Sequence changes in a minibinder against a carboxypeptidase regulatory-like domain

The target is a carboxypeptidase regulatory-like domain-containing protein from Planctomycetaceae.

Target sequence: MFIRKNLVFVLMTLCGLSIGCSQSDTEPAFFADLVIVNGKVTIDGNPVSGATVNFIPADLSQSGGIGTGVTVITGDYDLITPQPGSLESQPKGIVPGSYKVTITKLQMPDGSPVPEGTDDAMAMAMNAREAIPEKYSDPEKTELLVEVDHTSPFVQNFELKRE

Starting binder sequence: DRRLLERMERELRELLEALSDEAVRRFARDYLARMRAFEREVRAAAGDRGPRRAREREETIELFIANFRAVRRDLRRRLRR

Modelled complex:
Amino acid sequence: MFIRKNLVFVLMTLCGLSIGCSQSDTEPAFFADLVIVNGKVTIDGNPVSGATVNFIPADLSQSGGIGTGVTVITGDYDLITPQPGSLESQPKGIVPGSYKVTITKLQMPDGSPVPEGTDDAMAMAMNAREAIPEKYSDPEKTELLVEVDHTSPFVQNFELKRE
Amino acid sequence: DRRLLERMERELRELLEALSDEAVRRFARDYLARMRAFEREVRAAAGDRGPRRAREREETIELFIANFRAVRRDLRRRLRR
Repeated sequence: MFIRKNLVFVLMTLCGLSIGCSQSDTEPAFFADLVIVNGKVTIDGNPVSGATVNFIPADLSQSGGIGTGVTVITGDYDLITPQPGSLESQPKGIVPGSYKVTITKLQMPDGSPVPEGTDDAMAMAMNAREAIPEKYSDPEKTELLVEVDHTSPFVQNFELKRE
Repeated sequence: DRRLLERMERELRELLEALSDEAVRRFARDYLARMRAFEREVRAAAGDRGPRRAREREETIELFIANFRAVRRDLRRRLRR
């Protein structure tokens, strides 16, 4: 009887030590079955260069994370979802699912890019502004909804309008 | 920059502590583990050979940073609810 209570107390202590030793979130979730997603971004028919394209899961409980790409000078982009592994071998793509999409291009008053490492508050203090209309750039207001299926490559173009 | 990634990790840990929704917390914990793995890869890549590999690493780092900014923005919005 008394030995059992001491055993439970010892087990609780060992569980505490095990909890400390088992803080092993060192291996993040691995996303399988990525679908290659690419496309082109234009605004009023003109390629949008240096814009960040984010595919945000409609429901965070679904498998997958935020897919991200940056448009090149032709307006073309490819998505990645960050995965465990080598920096040089990160696979492209996203998990199939329902996404809301934001397209952003934060610019300095002279039209140049915001310096790397600038947080949002510093960018505002430097008078940087969003060049893409809020109906595409604000995650609360974006009208861009994409259902990504298993078609690979999944081609998704965005023909934006400034108005 | 290793200092930027360390600040980003600290920021995510603070967001995780403030979040209450279990599904959102699970997402944030998984992303935090992903950030820690990424930081290890950046550290391990120090002194790697070849300018082509250096360019590919830089591009991947920039995309990860852009991805984190999107994650941070989404998590912060959920705190305002």

All structures and outcomes here come from a model's prediction of the interface, and none has been measured.

The first candidate changes the binder's Phe64 to Trp. This phenylalanine, in helix 3, rests against Pro82 of the target. The candidate scores above the starting design. Tryptophan keeps the proline contact and adds a hydrogen bond to target Ser86, while binder Glu41 gains hydrogen bonds to the same loop and Arg34 and Thr60 lose backbone bonds. An indole probably suits the site because it offers both a broad face for the proline and a hydrogen-bond donor. This design becomes the parent sequence, on which further substitutions are made.

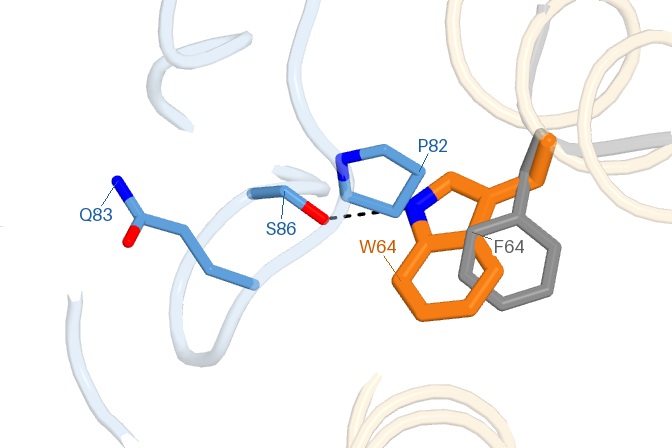
Phe64 to Trp beside target Pro82, Gln83 and Ser86, with the old side chain in gray, the new one in orange and target residues in blue. In every panel, a dashed line is a polar contact in that particular model; some don't hold up in repeat predictions, and the text doesn't count them.

At the same position comes Trp64 to Glu, replacing the ring that touches target Pro82 and Ser86. This candidate scores far below the parent sequence, and the model can no longer place the binder reliably. Glutamate has no flat, nonpolar face and is costly to shield from water, which likely explains why it cannot stand in for either aromatic residue. Trp64 stays.

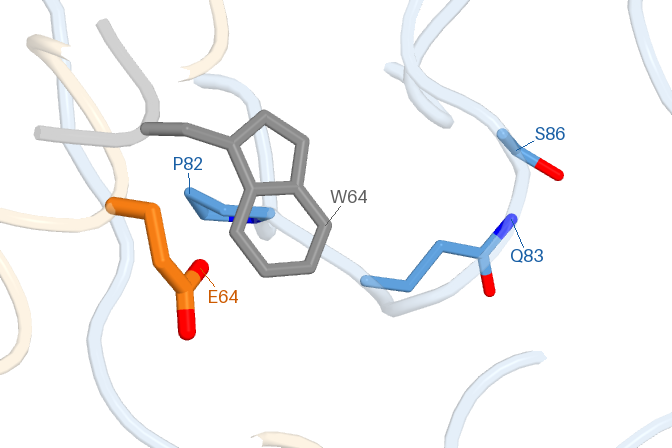
Trp64 to Glu, shown with target Pro82, Gln83 and Ser86.

One turn along helix 3, the next substitution is Asn67 to Tyr. The asparagine hydrogen bonds to target Thr68 and the backbone of Ile66, and also touches Pro82. By the model, the candidate is much less likely to bind, and its position on the target becomes uncertain. A compact amide can both donate and accept hydrogen bonds at close range, whereas a tyrosine ring is probably too bulky to reproduce that arrangement. Asn67 is kept.

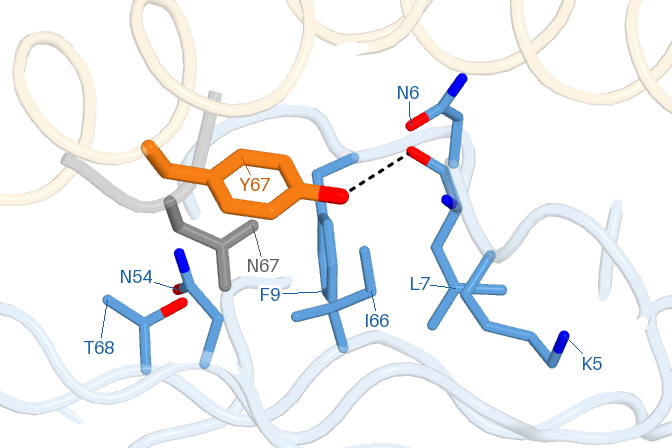
Asn67 to Tyr, with target residues including Asn54, Ile66 and Thr68.

In helix 2, Glu41 to Asp shortens a side chain that hydrogen bonds to the backbone of target Gly85 and Leu87. The candidate scores about level with the parent sequence. Aspartate keeps the charge but only grazes those residues, suggesting that the glutamate's bonds contribute little. The substitution is not carried forward.

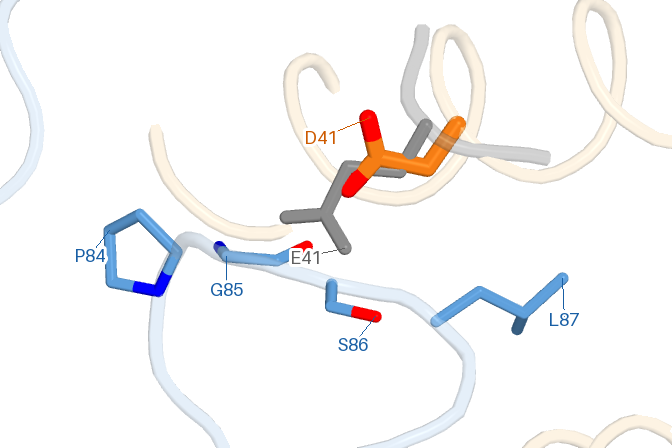
Glu41 to Asp next to the target loop from Pro84 to Leu87.

The next candidate combines Glu41 to Thr, Ala45 to Met and Arg49 to Asn. Glu41 has the contacts just described, Ala45 lightly brushes target Leu87 and Glu88, and Arg49 sits in a binder loop without a lasting partner. The combination underperforms in silico. Thr41 and Met45 both lean on Leu87, and Asn49 stays clear of the target. However, binder Trp64 loses its bond to Ser86, and binder Glu56 comes near the like-charged Glu88. Either change could contribute, but no single substitution can be blamed, and all are dropped.

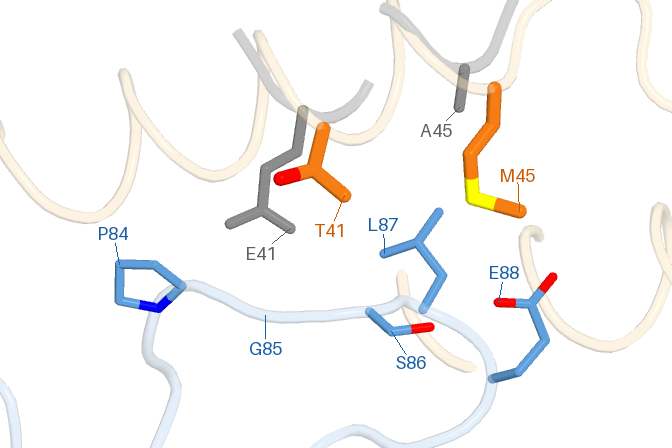
Glu41 to Thr and Ala45 to Met along the target loop from Pro84 to Glu88.

Val71 to Ala trims a helix 3 side chain that presses against target Ile66. The candidate outperforms the parent sequence in silico. Alanine itself hardly reaches Ile66, but binder Phe27 now touches that residue, Tyr31 hydrogen bonds to its backbone, and Val24 meets target Leu60. Although binder Arg77 loses a salt bridge to target Glu140, the smaller residue seems to let helix 2 settle closer. This becomes the parent sequence.

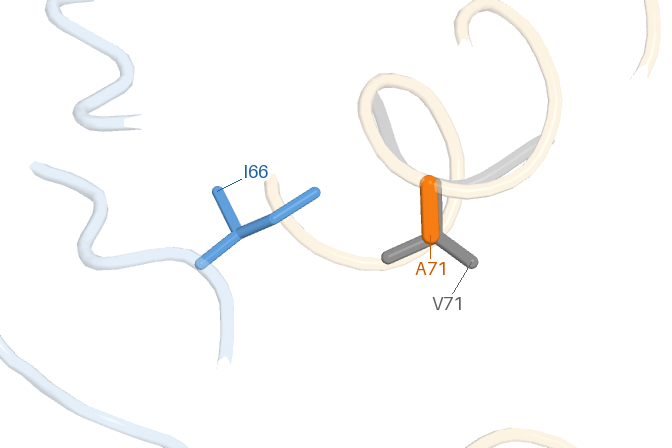
Val71 to Ala opposite target Ile66.

Near the binder's C-terminus, Arg80 to Tyr replaces a residue with no regular contact with the target. The model finds this candidate about as likely to bind as the parent sequence. Tyrosine finds no partner either, so the position probably lies outside the interface. Neighboring Arg81 gains a salt bridge to target Glu140 without evident benefit, and Arg80 remains.

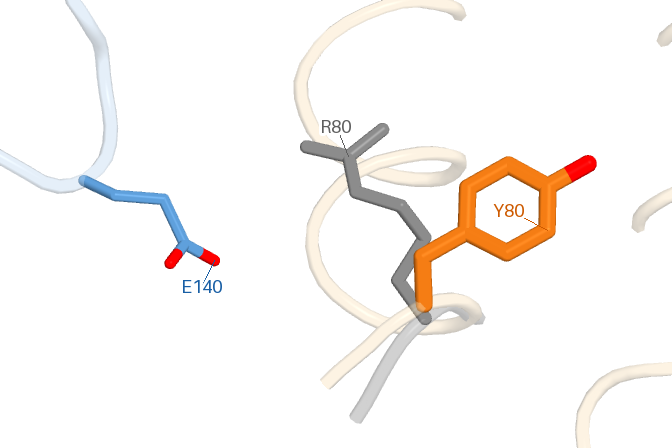
Arg80 to Tyr, shown with target Glu140.

Phe27 to Trp, Glu56 to Arg and Thr60 to Ser are then made together. Phe27, in helix 2, lies against target Leu60 and Ile66. In helix 3, Glu56 has no consistent partner, while Thr60 touches target Leu87 and hydrogen bonds to Gln90. The candidate is more likely to bind, by the model. Trp27 keeps both hydrophobic contacts and adds a hydrogen bond to the backbone of target Gly64. Arg56 reaches target Glu88, putting a positive charge near that acid in place of a negative one. Ser60 bonds to the Leu87 backbone and still touches Gln90. Each is a plausible help, but their effects cannot be separated, and all three enter the parent sequence.

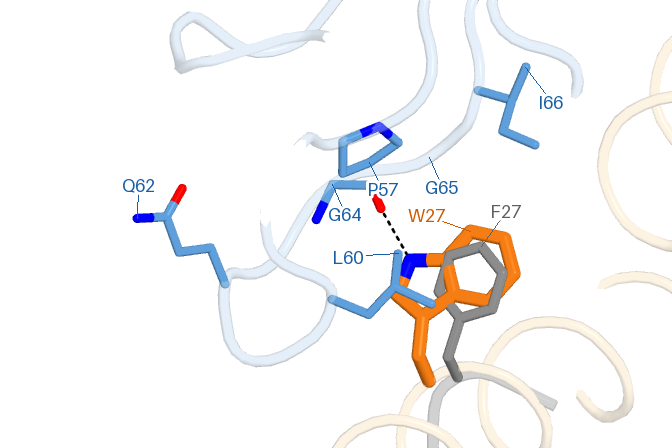
Phe27 to Trp among target residues including Leu60, Gly64 and Ile66.

Arg34 to Tyr alters a helix 2 residue that lies against target Phe30, Phe31 and Pro84. The result scores far below the parent sequence. Tyrosine touches Phe31, Pro82, Gln83 and Pro84, and hydrogen bonds to the backbone of Pro82 and Gln83. Elsewhere, binder Trp64 loses a bond to target Gln90, and Arg81 loses its salt bridge. These contacts do not readily explain so large a drop, though arginine's flexibility or charge may matter. Arg34 is retained.

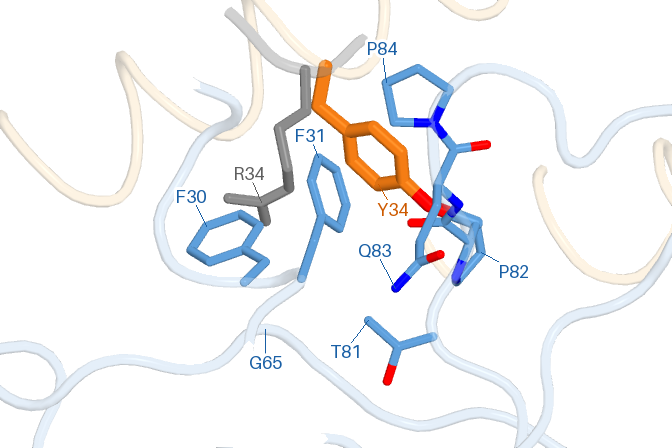
Arg34 to Tyr near target Phe30, Phe31 and the stretch from Thr81 to Pro84.

Arg76 to Glu reverses the charge of a helix 3 residue that makes no sustained contact with the target. In silico, the candidate performs about as well as the parent sequence. Glutamate also stays unengaged. The bond from binder Trp64 to target Gln90 disappears here too, so its loss alone is unlikely to account for the previous result. The parent sequence is unchanged.

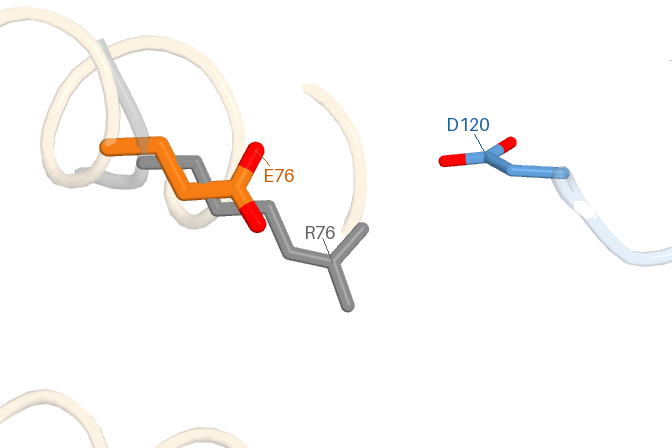
Arg76 to Glu, shown with target Asp120.

With Arg78 to Tyr, the residue replaced touches target Leu60 and sits near the like-charged Lys100. The two sequences score roughly alike. Tyrosine keeps the Leu60 contact and removes the apparent repulsion, while binder Arg73 gains a salt bridge and Arg81 loses one. Charges at this end of the helix may be too exposed to water to count for much. Arg78 stays.

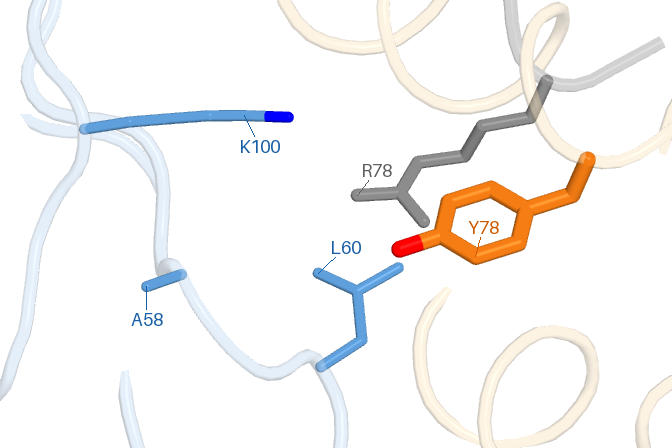
Arg78 to Tyr beside target Ala58, Leu60 and Lys100.

Another candidate joins Arg34 to Tyr with Ile65 to Val and Asp74 to Tyr. Arg34 adjoins target Phe30, Phe31 and Pro84, and Ile65 has no stable partner. Asp74, in helix 3, touches target Ile56 and forms a salt bridge with Lys100. The candidate underperforms by a wide margin in silico. Tyr34 now contacts target Pro28, Phe30 and Pro84, Val65 skims Glu116, and Tyr74 meets Leu60 without the salt bridge. Binder Leu63 also loses touch with target Thr68 and Pro82. Tyr34 caused a large drop by itself, so the cost of the other substitutions is unknown. None is kept.

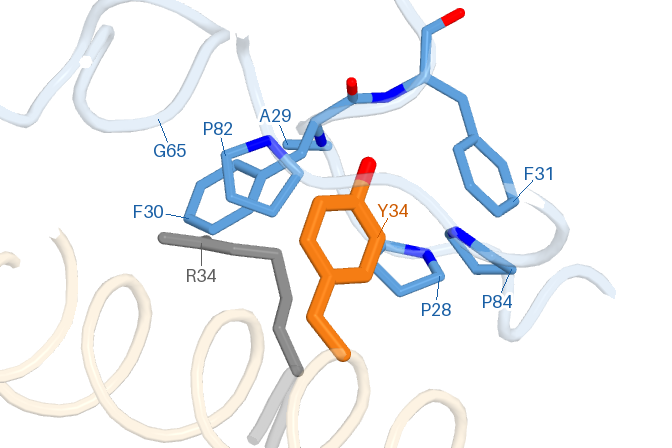
Arg34 to Tyr with target residues including Pro28, Phe30, Phe31 and Pro84.

Next come Ala23 to Lys, Phe38 to Leu and Ala71 to Arg. In the parent sequence, Ala23 touches target Ser61, Phe38 rests on Leu87, and Ala71 just reaches Ile66. This candidate is far less likely to bind, by the model, which finds no dependable placement for it. Arginine may crowd the spot where shrinking valine helped, although the larger Lys23 or the missing ring at position 38 could also be responsible. The set is discarded.

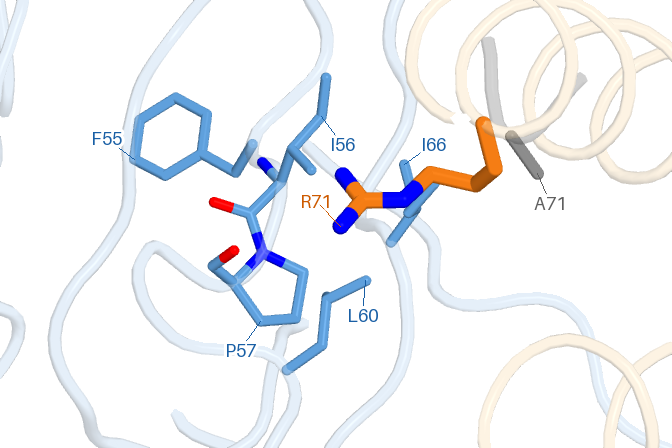
Ala71 to Arg, laid onto the parent sequence's pose, near target Ile56, Pro57, Leu60 and Ile66.

Ala23 to Tyr is tried with Arg72 to His and Asp74 to Met. Ala23 adjoins target Ser61, while Arg72 and Asp74 form salt bridges with target Asp120 and Lys100, respectively. The candidate scores far below the parent sequence, and its docking is too uncertain to read contacts from. Methionine and mostly neutral histidine are poor replacements for charged partners, and tyrosine adds bulk at a close contact. Any of these could be the cause, and none goes forward.

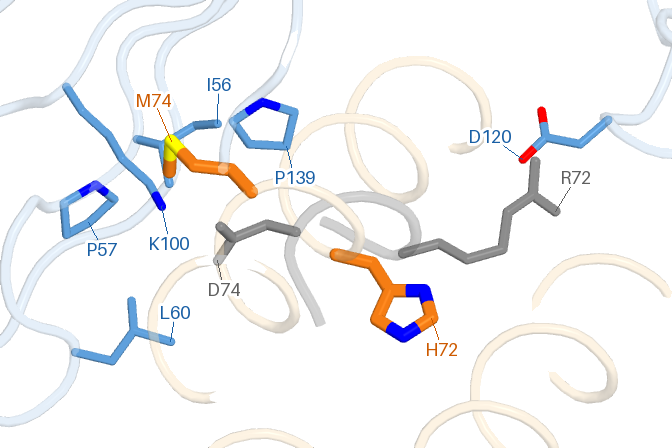
Asp74 to Met and Arg72 to His, laid onto the parent sequence's pose, with target residues including Ile56, Lys100 and Asp120.

Ala71 to Val restores the starting residue where alanine only brushes target Ile66. In silico, the candidate underperforms the parent sequence heavily. Valine regains its contact with Ile66, but binder Asn67 no longer nestles against that residue, Ala23 leaves target Ser61, and Asp74 loses its salt bridge to Lys100. The branched side chain seems to prop the surfaces apart, consistent with the earlier gain from removing it. Ala71 remains.

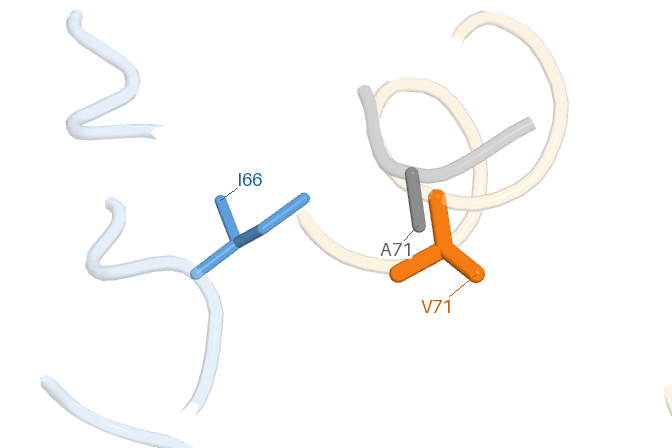
Ala71 to Val facing target Ile66.

The best design overall carries Phe27 to Trp, Glu56 to Arg, Thr60 to Ser, Phe64 to Trp and Val71 to Ala. It scores far above the starting design, and its interface is predicted with confidence.

Final binder sequence: DRRLLERMERELRELLEALSDEAVRRWARDYLARMRAFEREVRAAAGDRGPRRARRREESIELWIANFRAARRDLRRRLRR

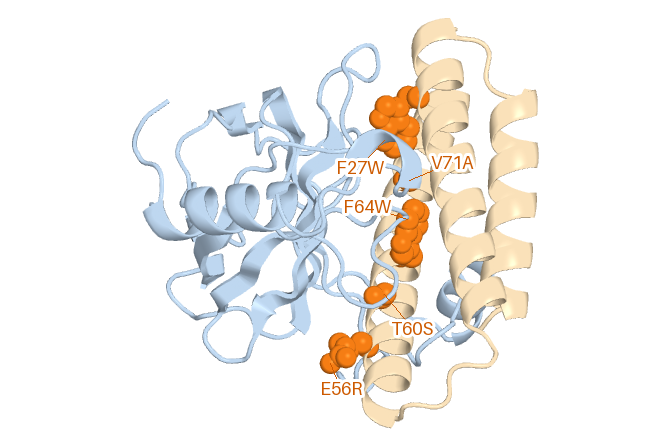
The final complex, with the target in pale blue, the binder in pale orange and side chains that differ from the start as orange spheres.

For this target, the predictions favor an aromatic residue at binder position 64, with tryptophan the best tried against target Pro82. They favor a compact amide at 67 for the target's Ile66 backbone and Thr68, a small residue at 71, and arginine over tyrosine at 34. As a group, they also favor Trp27 against target Leu60 and Ile66, Arg56 near Glu88, and Ser60 by the Leu87 backbone. Ala23, Phe38 and the salt-bridging Arg72 and Asp74 are prudent to keep, though none was changed alone. Binder positions 76, 78 and 80 tolerate the substitutions tried, as position 41 tolerates aspartate. The predictions argue against an acid at 64, a bulky ring at 67, tyrosine at 34, and added bulk at 71, where even valine appears to cost the neighboring contacts more than it gains.